# Reshaping a Minibinder Against TsaB, Edit by Edit

The target is TsaB from Phnomibacter, in full the tRNA (adenosine(37)-N6)-threonylcarbamoyltransferase complex dimerization subunit type 1; the sequence shown may be one domain of it.

Target sequence: MSTILCIDTAGEQGMLLLMQQGECVAMRSNPEQQTHAAFLQPAIADMLQQTGIAMKNIQAVAVSNGPGSYTGLRVGLAAAKGLCFALNIRLITLGTLDIMAKAMHQLQPAADAYCPMIDARRMEVFTALYNNALQQLHAPAAVLLDEQFLQTERTTQRIVYAGSGAAKWTTLIKENNLIISEAAWRDAFVTLAGQAFQLQQWADTAYAEPFYCKAFYQPVKKTAE

Starting binder, 63 residues: MTDFEKAVLNIINFSYTGDLKSLRRFLRYLEEAKERGDMEVYEKLKALQEFREEDRERERRRQ

Folding the sequences together gives this model.
């Protein structure tokens, strides 16, 4: 019987899930990004008490590892690593853009491609591009949005956009974006965490680190000409 | 939740928030385990405290 605790504090909406046998059996969410740190301890305790699942029966912790909020990623990974160490269990890290792309595919399975976008302030986003089979066509990167972004792909493919950074992009290109529901996010996380557990895709508990999109962002030098 | 489990959550919370109340609760659980002679729990909590400190040091060095 697989019991997995899932932690996602990478974005504006914080989420905790408790899974058994590939199904979500409890969920807590936090809508205030700056309070994600204070949210985790009481929410984990409440979920365990409400479900009657003992902490010792957790077999893995899955955590959203970024890109996303610098502080939120640090909080979520620190909690996950501490629990994994204390309980002597496995850590699973999941890419935040991978979770978004999975949720987008569940909501609109007929699209040619999925382009999740996380707000990185100003006209920047953290983004990747996935085909209909959810293979990465473009790896996660920090991108400065302009009308040339994805120009070739946009003319040949039906691309769906979603996430906290999508509105400024879709306003620029005069398109609509998809809203990822809480249920779609939950179901995507559960599916990916369950798959990673079954495939034994473990992270290194001691050395796992957040995927900091700040490390991918390099200010573009002004043209020196 | 057991005292061990509460201690685990408190030291984890201190690690990422700096909340001194959480640290004080953790240290109280640690002391109480030692006082009652529960050395298995005591050693587990000490090891967790050391892991959290090592993890913070690794994070600081990466920056």
């Amino acid at each position: 019987m697989s019991t997995i605790l899932c932690i996602d504090t990478a974005g504006e909406q914080g989420m905790l899930l408790l899974m058994q046998q590939g199904e979500c059996v409890a969920m807590r969410s936090n809508p205030e990004q700056q309070t994600h740190a204070a949210f985790l301890q009481p929410a984990i305790a409440d979920m365990l008490q409400q479900t009657g699942i003992a902490m010792k029966n957790i077999q893995a912790v899955a955590v959203s590892n970024g890109p996303g909020s610098y502080t939120g990623l640090r909080v979520g990974l620190a909690a996950a690593k501490g629990l994994c160490f204390a309980l002597n269990i496995r850590l699973i890290t999941l890419g935040t853009l991978d979770i978004m792309a999975k949720a987008m595919h569940q909501l609109q399975p007929a699209a040619d491609a999925y382009c999740p976008m996380i707000d990185a302030r100003r006209m920047e986003v953290f983004t990747a591009l996935y085909n209909n089979a959810l293979q990465q066509l473009h790896a996660p990167a920090a991108v400065l949005l302009d009308e040339q972004f994805l120009q070739t792909e946009r003319t040949t493919q039906r691309i769906v956009y979603a996430g906290s950074g999508a509105a400024k992009w879709t306003t620029l290109i005069k398109e609509n974006n998809l809203i990822i529901s809480e249920a779609a996010w939950r179901d995507a996380f559960v599916t990916l965490a369950g798959q990673a557990f079954q495939l034994q895709q473990w992270a290194d508990t001691a050395y796992a680190e957040p995927f900091y999109c700040k490390a991918f962002y390099q200010p573009v030098k002004k043209t020196a000409e | 939740m057991t005292d061990f489990e509460k201690a685990v959550l408190n030291i984890i919370n201190f690690s990422y928030t700096g909340d001194l109340k959480s640290l004080r609760r953790f240290l109280r659980y640690l002391e109480e385990a030692k006082e009652r002679g529960d050395m298995e729990v005591y050693e587990k909590l000490k090891a967790l405290q050391e892991f959290r400190e090592e993890d913070r040091e690794r994070e600081r060095r990466r920056q």

Every structure and binding effect described here is computed, not measured, and may be wrong.

## Helix 3 along Ala78, Lys81 and Ala206

The Arg52Lys variant of the binder is predicted to engage the target far more strongly than the template, which at this point is the starting design. Residue 52 lies on the binder's helix 3. As arginine it makes only slight contact with the target's Ala78 and Gly82; as lysine its side chain hydrogen-bonds to the backbone of Ala78. The binder's Phe51 also gains contact with the target's Thr205. Lysine keeps the positive charge on a slimmer side chain, which may suit this spot better. Lys52 becomes part of the template.

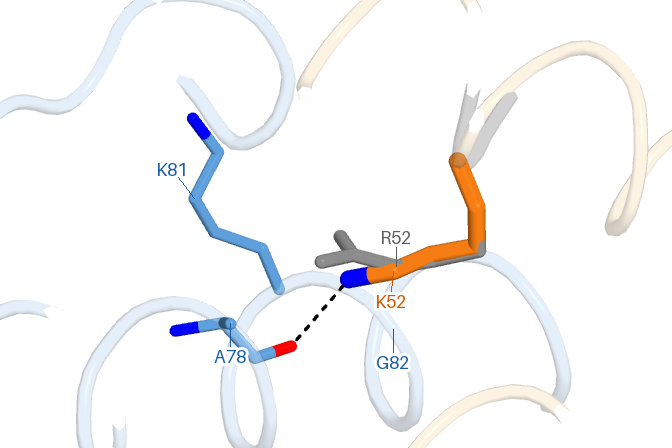
Close-up of Arg52Lys beside the target's Ala78, Lys81 and Gly82, with the old side chain in gray, the new one in orange and the target's residues in blue. The close-ups each come from a single predicted structure, whose polar contacts are dashed; a bond that most other predictions lack is treated as absent in the text.

Arg56Tyr is expected to weaken binding. Residue 56 is also on helix 3, but neither the arginine nor the tyrosine holds a steady contact with the target. The one recorded change is next door in space: the binder's Phe51 loses its contact with the target's Thr205. That is a thin basis for the predicted drop, and the contacts don't really explain it. The template keeps Arg56.

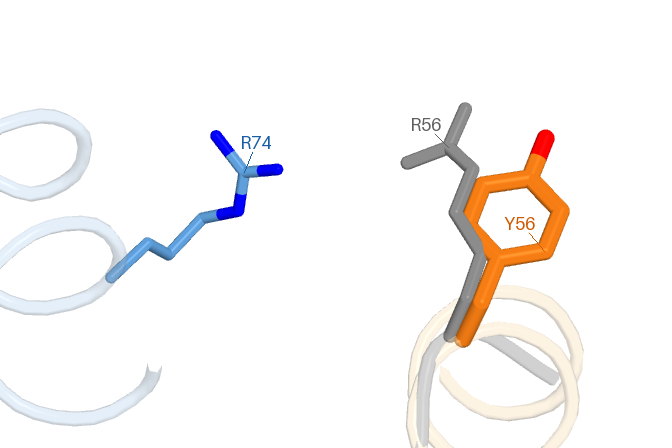
Close-up of Arg56Tyr near the target's Arg74.

In silico, Asn10Ala/Phe51Ile/Arg58Gln/Arg62Asn should lower affinity for the target by a wide margin. On helix 3, Phe51 touches the target's Lys81, Phe85, Thr205 and Ala206, while Ile51 keeps only Phe85. Arg58 hydrogen-bonds to the backbone of Ala206, and Gln58 has no steady contact. Arg62 forms a salt bridge with the target's Glu209; Asn62 merely grazes Tyr70 and Arg74. On helix 1, Asn10 gives up a faint touch on Gln41. Asparagine carries no charge, so the loss of the salt bridge probably contributes, but the four edits can't be separated. The template is unchanged.

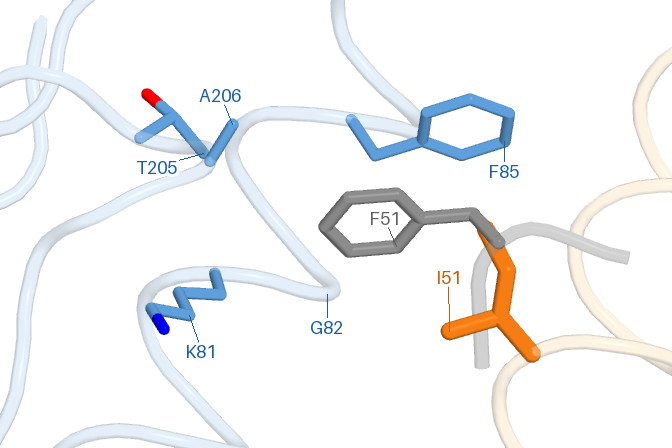
Close-up of Phe51Ile with the target's Lys81, Gly82, Phe85, Thr205 and Ala206.

## Both long helices, from Gln41 across to Lys81

The Met1Ile/Leu9Tyr/Ile12Ser/Asn13Leu variant should bind the target much less tightly than the template. In the template, Met1 meets the target's Ala45, and three helix 1 residues do more: Leu9 lies against Gln41 and Met55, Ile12 against Ala79, Gly82 and Leu83, and Asn13 hydrogen-bonds to Gln41. The variant can't be placed reliably on the target, so its own contacts can't be read. One likely factor is Ser12, which is small and polar where a greasy side chain met Ala79 and Leu83. Any of the four edits could share the blame, and none is kept.

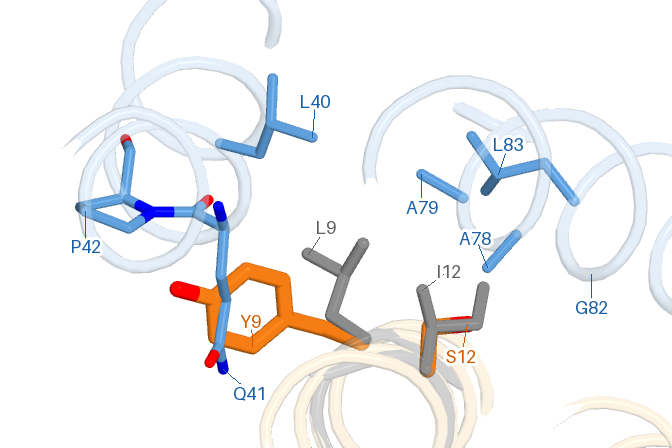
Close-up of Leu9Tyr and Ile12Ser, laid onto the earlier design's pose, around the target's Leu40, Gln41, Pro42, Ala78, Ala79, Gly82 and Leu83.

The Glu5Gln/Phe51Met/Asp55Leu/Glu59Asp variant of the binder is predicted to engage the target far less strongly than the template does. Before the edits, Glu5 on helix 1 touches the target's Met55. On helix 3, Phe51 covers Lys81, Phe85, Thr205 and Ala206, Asp55 pairs with Lys81, and Glu59 pairs with Arg74. Again the modelled position is too uncertain to say what replaces these contacts. Leucine has no charge to offer Lys81, so losing that salt bridge may matter, though the edits came as a group. The template stands.

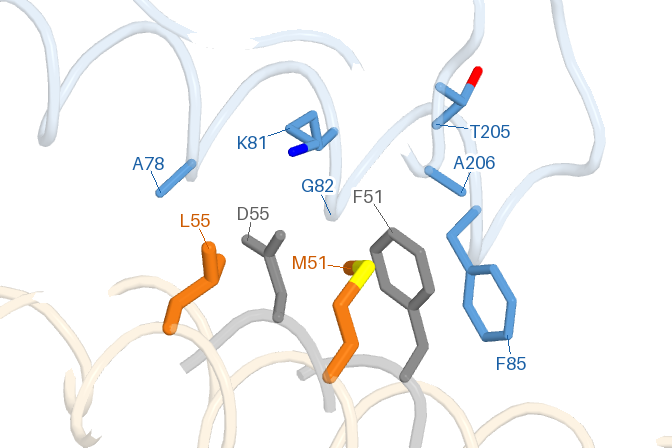
Close-up of Phe51Met and Asp55Leu with the target's Ala78, Lys81, Gly82, Phe85, Thr205 and Ala206.

Leu9Asn/Phe51Tyr/Arg58Glu is expected to weaken binding greatly. Leu9 rests on the target's Gln41 and Met55 from helix 1. Phe51 spans Lys81 to Ala206 from helix 3, where Arg58 also hydrogen-bonds to the backbone of Ala206 despite sitting near the like-charged Lys81. No trustworthy arrangement emerges for the variant, so the fate of each contact is unknown. Asn9 is polar where leucine met the greasy Met55, a plausible but unisolated cause. The template carries on without these edits.

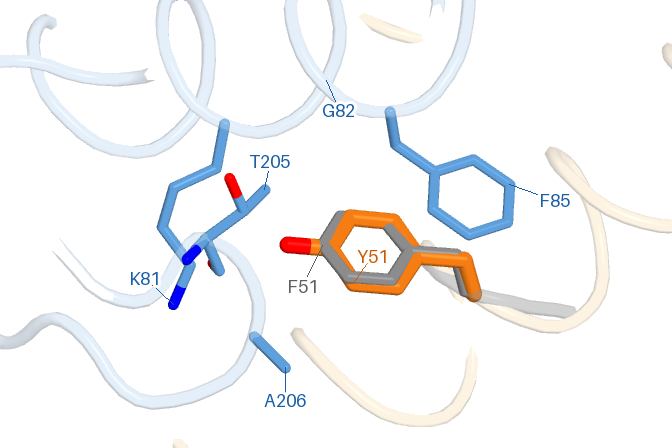
Close-up of Phe51Tyr, laid onto the earlier design's pose, with the target's Lys81, Gly82, Phe85, Thr205 and Ala206.

## Helix 3 over Ala78, Phe85 and Ala86

In silico, Thr17Ser/Leu48Thr/Lys52Met/Asp55Glu should raise affinity for the target by a clear margin. Ser17, on helix 1, loses Thr17's contact with the target's Ala37. The other edits are on helix 3. Thr48 keeps Phe85 and Ala86 but gives up Gly82. Met52 trades the hydrogen bond to Ala78's backbone for direct contact with Ala78 and Gly82. Glu55 keeps the salt bridge to Lys81 and also lies against it. Nearby, the binder's Lys44 gains a hydrogen bond to the backbone of Phe85 and contact with Ala86. Glutamate is longer than aspartate with the same charge, which may help it meet Lys81, but the gain belongs to the set. All four edits enter the template.

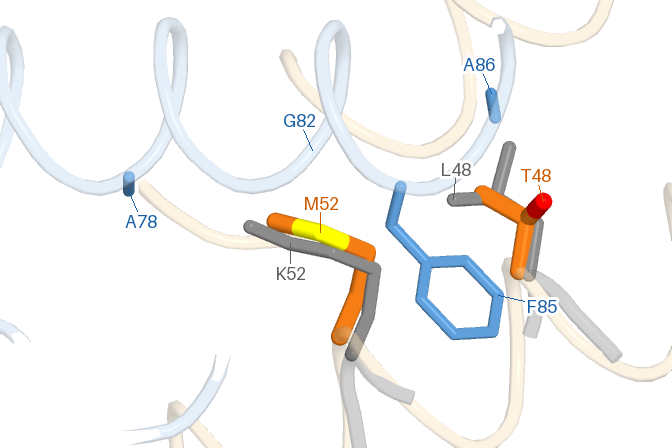
Close-up of Leu48Thr and Lys52Met with the target's Ala78, Gly82, Phe85 and Ala86.

The Asn10Gln/Ala47Glu/Met52Ile variant should bind the target about as well as the template. Gln10 touches the target's Gln41 as lightly as Asn10 did, and Glu47 still meets Phe85. Ile52, however, has no steady contact where Met52 reached Ala78 and Gly82. Elsewhere, the binder's Asn13 loses its hydrogen bond to Gln41, while Tyr16 gains one to Gln41's backbone. These gains and losses may roughly cancel. The template stays as it was.

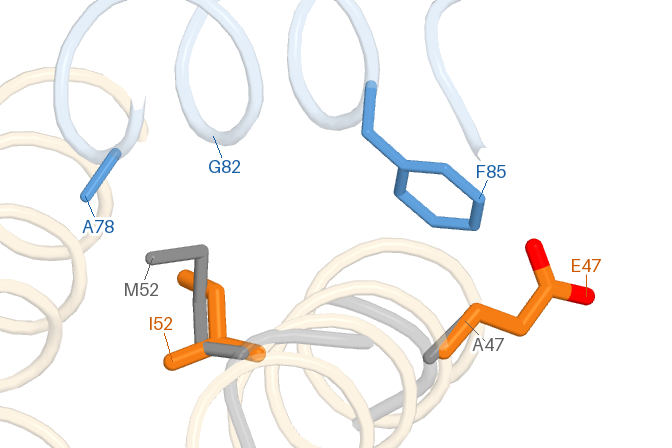
Close-up of Met52Ile and Ala47Glu with the target's Ala78, Gly82 and Phe85.

The Thr2Asp/Phe14Tyr/Ser15Gly/Thr48His variant of the binder is predicted to engage the target less strongly than the template. Residues 2 and 14 have no steady contact before or after, and Gly15 loses a faint touch on the target's Arg74. His48 keeps Phe85 and Ala86 and adds a hydrogen bond to Gly82's backbone. Yet the binder's Lys44, one turn away on helix 3, loses both its hydrogen bond to Phe85's backbone and its contact with Ala86. Histidine is bulkier than threonine and may crowd that lysine, though the other edits could also contribute. Thr48 and its companions remain in the template.

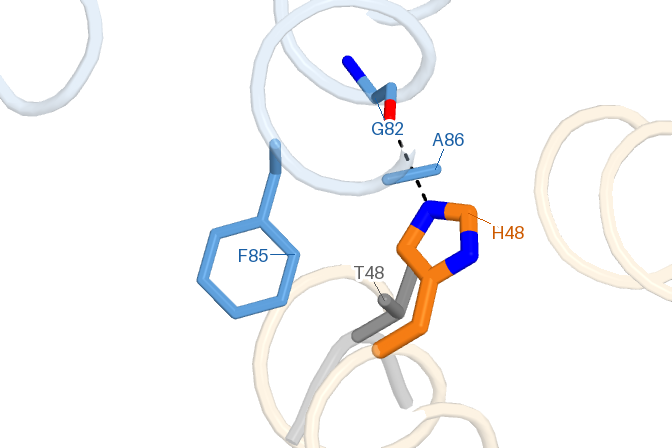
Close-up of Thr48His with the target's Gly82, Phe85 and Ala86.

Val8Ile/Ser22His/Phe51Leu is expected to weaken binding by a large amount. Two edits add contacts: Ile8 on helix 1 reaches the target's Met55 as well as Ala86, and His22 on helix 2 hydrogen-bonds to Gln41. On helix 3, Leu51 keeps Phe85 but loses Lys81, and the binder's Lys44 again drops its contacts with Phe85 and Ala86. Leucine lacks phenylalanine's broad aromatic ring, which may leave Lys81 less well covered. The edits aren't separated, and the template keeps Phe51.

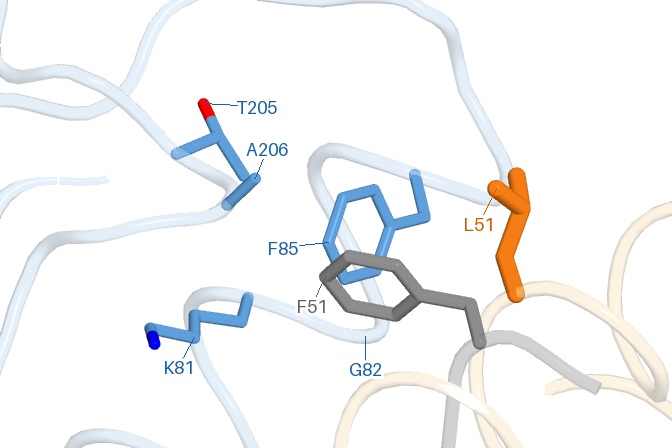
Close-up of Phe51Leu with the target's Lys81, Gly82, Phe85, Thr205 and Ala206.

## Helix 1 over Gln41, Ala79 and Leu83

In silico, Ile12Val should not alter affinity for the target. From helix 1, Ile12 touches the target's Ala79, Gly82 and Leu83; Val12 keeps the first two and loses Leu83. Valine is only slightly smaller and just as greasy, which probably explains the small effect. The template retains Ile12 for now.

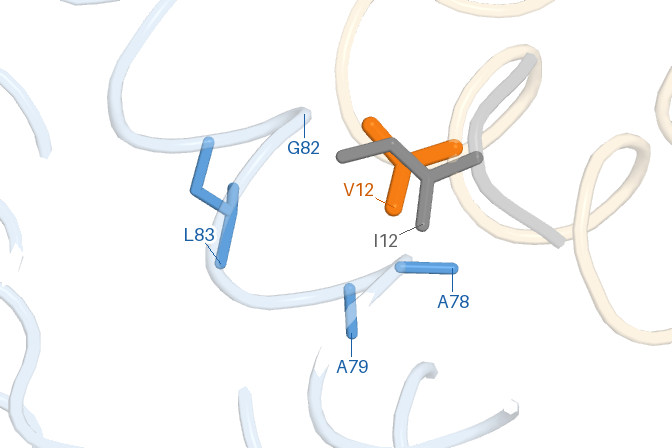
Close-up of Ile12Val with the target's Ala78, Ala79, Gly82 and Leu83.

The Asn13Pro variant should bind the target far less tightly than the template. This edit stands alone, so the predicted loss is its own. Asn13 both touches and hydrogen-bonds to the target's Gln41; Pro13 only touches it. Farther off, the binder's Ile12 loses Gly82 and its Gln63 loses a hydrogen bond to Tyr70. Proline fits poorly inside a helix, so it may disturb helix 1 as well as remove a polar side chain. Asn13 stays.

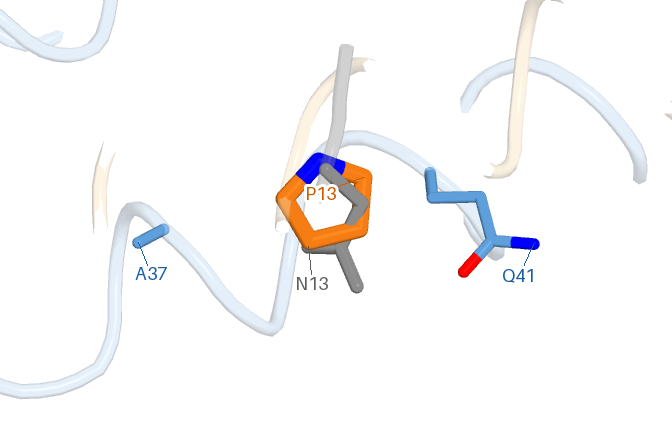
Close-up of Asn13Pro with the target's Ala37 and Gln41.

The Ile12Val/Ser15Gly/Leu20Gln variant of the binder is predicted to engage the target more strongly than the template. This time Val12 keeps all three of its neighbors, Ala79, Gly82 and Leu83. Gly15 gives up a faint touch on the target's Arg74, and residue 20, on helix 2, has no steady contact either way. The binder's Tyr16 gains a hydrogen bond to Gln41's backbone, but Glu5, Met52 and Arg58 each lose a contact. The contacts don't account for the gain. Since Ile12Val alone made no predicted difference, the benefit seems to need at least one of the other edits. All three join the template.

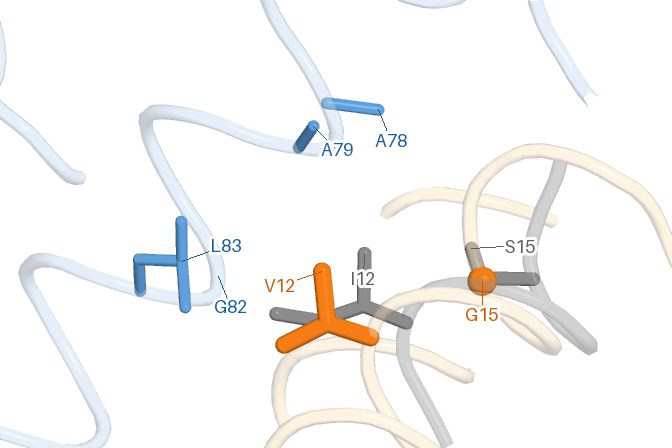
Close-up of Ile12Val and Ser15Gly with the target's Ala78, Ala79, Gly82 and Leu83.

## The edge near Phe85, Ala86 and Leu87

Phe4Met is expected to have no effect on binding. Phe4, on helix 1, only skims the target's Ala86 and Leu87, and Met4 has no steady contact. The binder's Asn10 picks up a hydrogen bond to Gln41. With so little contact at stake, a swap between two greasy side chains may simply cost little. The template keeps Phe4.

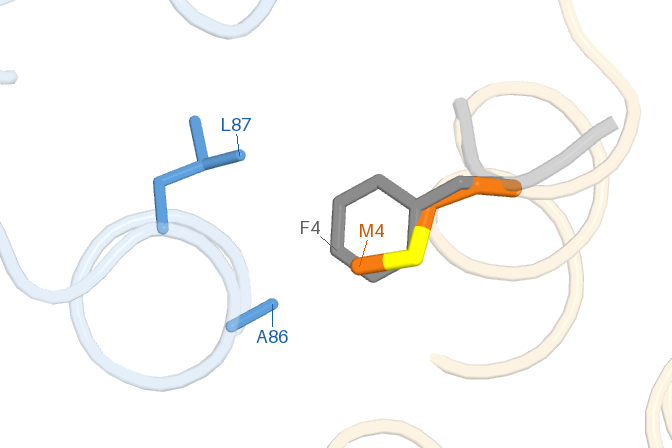
Close-up of Phe4Met with the target's Ala86 and Leu87.

In silico, Phe4Ile/Asn10Gln/Lys44Phe/Ala47Val should sharply lower affinity for the target. In the template, Phe4 and Asn10 make only light contacts, but on helix 3 Lys44 hydrogen-bonds to the backbone of the target's Phe85 and touches Ala86, and Ala47 sits against Phe85. The variant's placement is too doubtful to show what becomes of them. Phenylalanine's side chain can't form Lys44's hydrogen bond, a possible reason that the grouped edits leave unproven. The template is not changed.

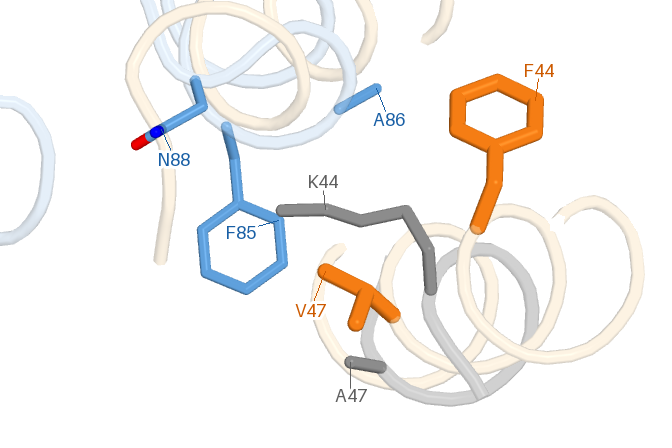
Close-up of Lys44Phe and Ala47Val, laid onto the earlier design's pose, with the target's Phe85, Ala86 and Asn88.

## The finished interface

The best design overall is the Ile12Val/Ser15Gly/Leu20Gln variant, which also carries Thr17Ser, Leu48Thr, Asp55Glu and methionine at position 52. It is predicted to bind far more strongly than the starting design.

Final binder: MTDFEKAVLNIVNFGYSGDQKSLRRFLRYLEEAKERGDMEVYEKLKATQEFMEEERERERRRQ

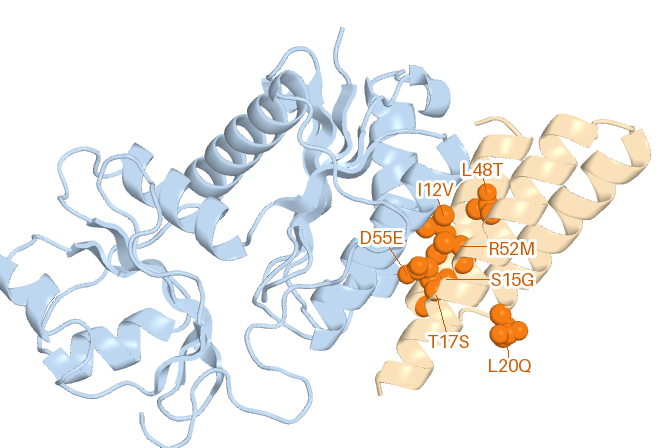
The whole final complex, with the target in pale blue, the binder in pale orange and the side chains that differ from the start as orange spheres.

## What this target wants from a binder

The predictions favor two helices with different jobs. On helix 1, keep greasy side chains at 9 and 12, facing the target's Met55 and its Ala79–Leu83 stretch. Isoleucine and valine serve equally at 12; polar replacements at either position appear only in losing groups. Keep Asn13 for Gln41, and avoid proline there, the clearest single warning. Tyr16, never varied, touches several target residues and looks worth keeping.

On helix 3, Phe51 is best left alone: isoleucine, methionine, tyrosine and leucine all sit in much weaker variants, though always with other edits. Position 52 favors lysine over arginine, and methionine does well within a group. Position 55 wants an acid for the target's Lys81, with glutamate in the best design. Glu59 facing Arg74 and Arg62 facing Glu209 follow the same logic of opposite charges, but their replacements were never tested alone. Lys44 and a small Thr48 suit the Phe85–Ala86 edge, with the same caution.

Finally, contacts are an incomplete guide. Arg56Tyr is predicted to hurt without touching the target, and added hydrogen bonds do not rescue weaker variants.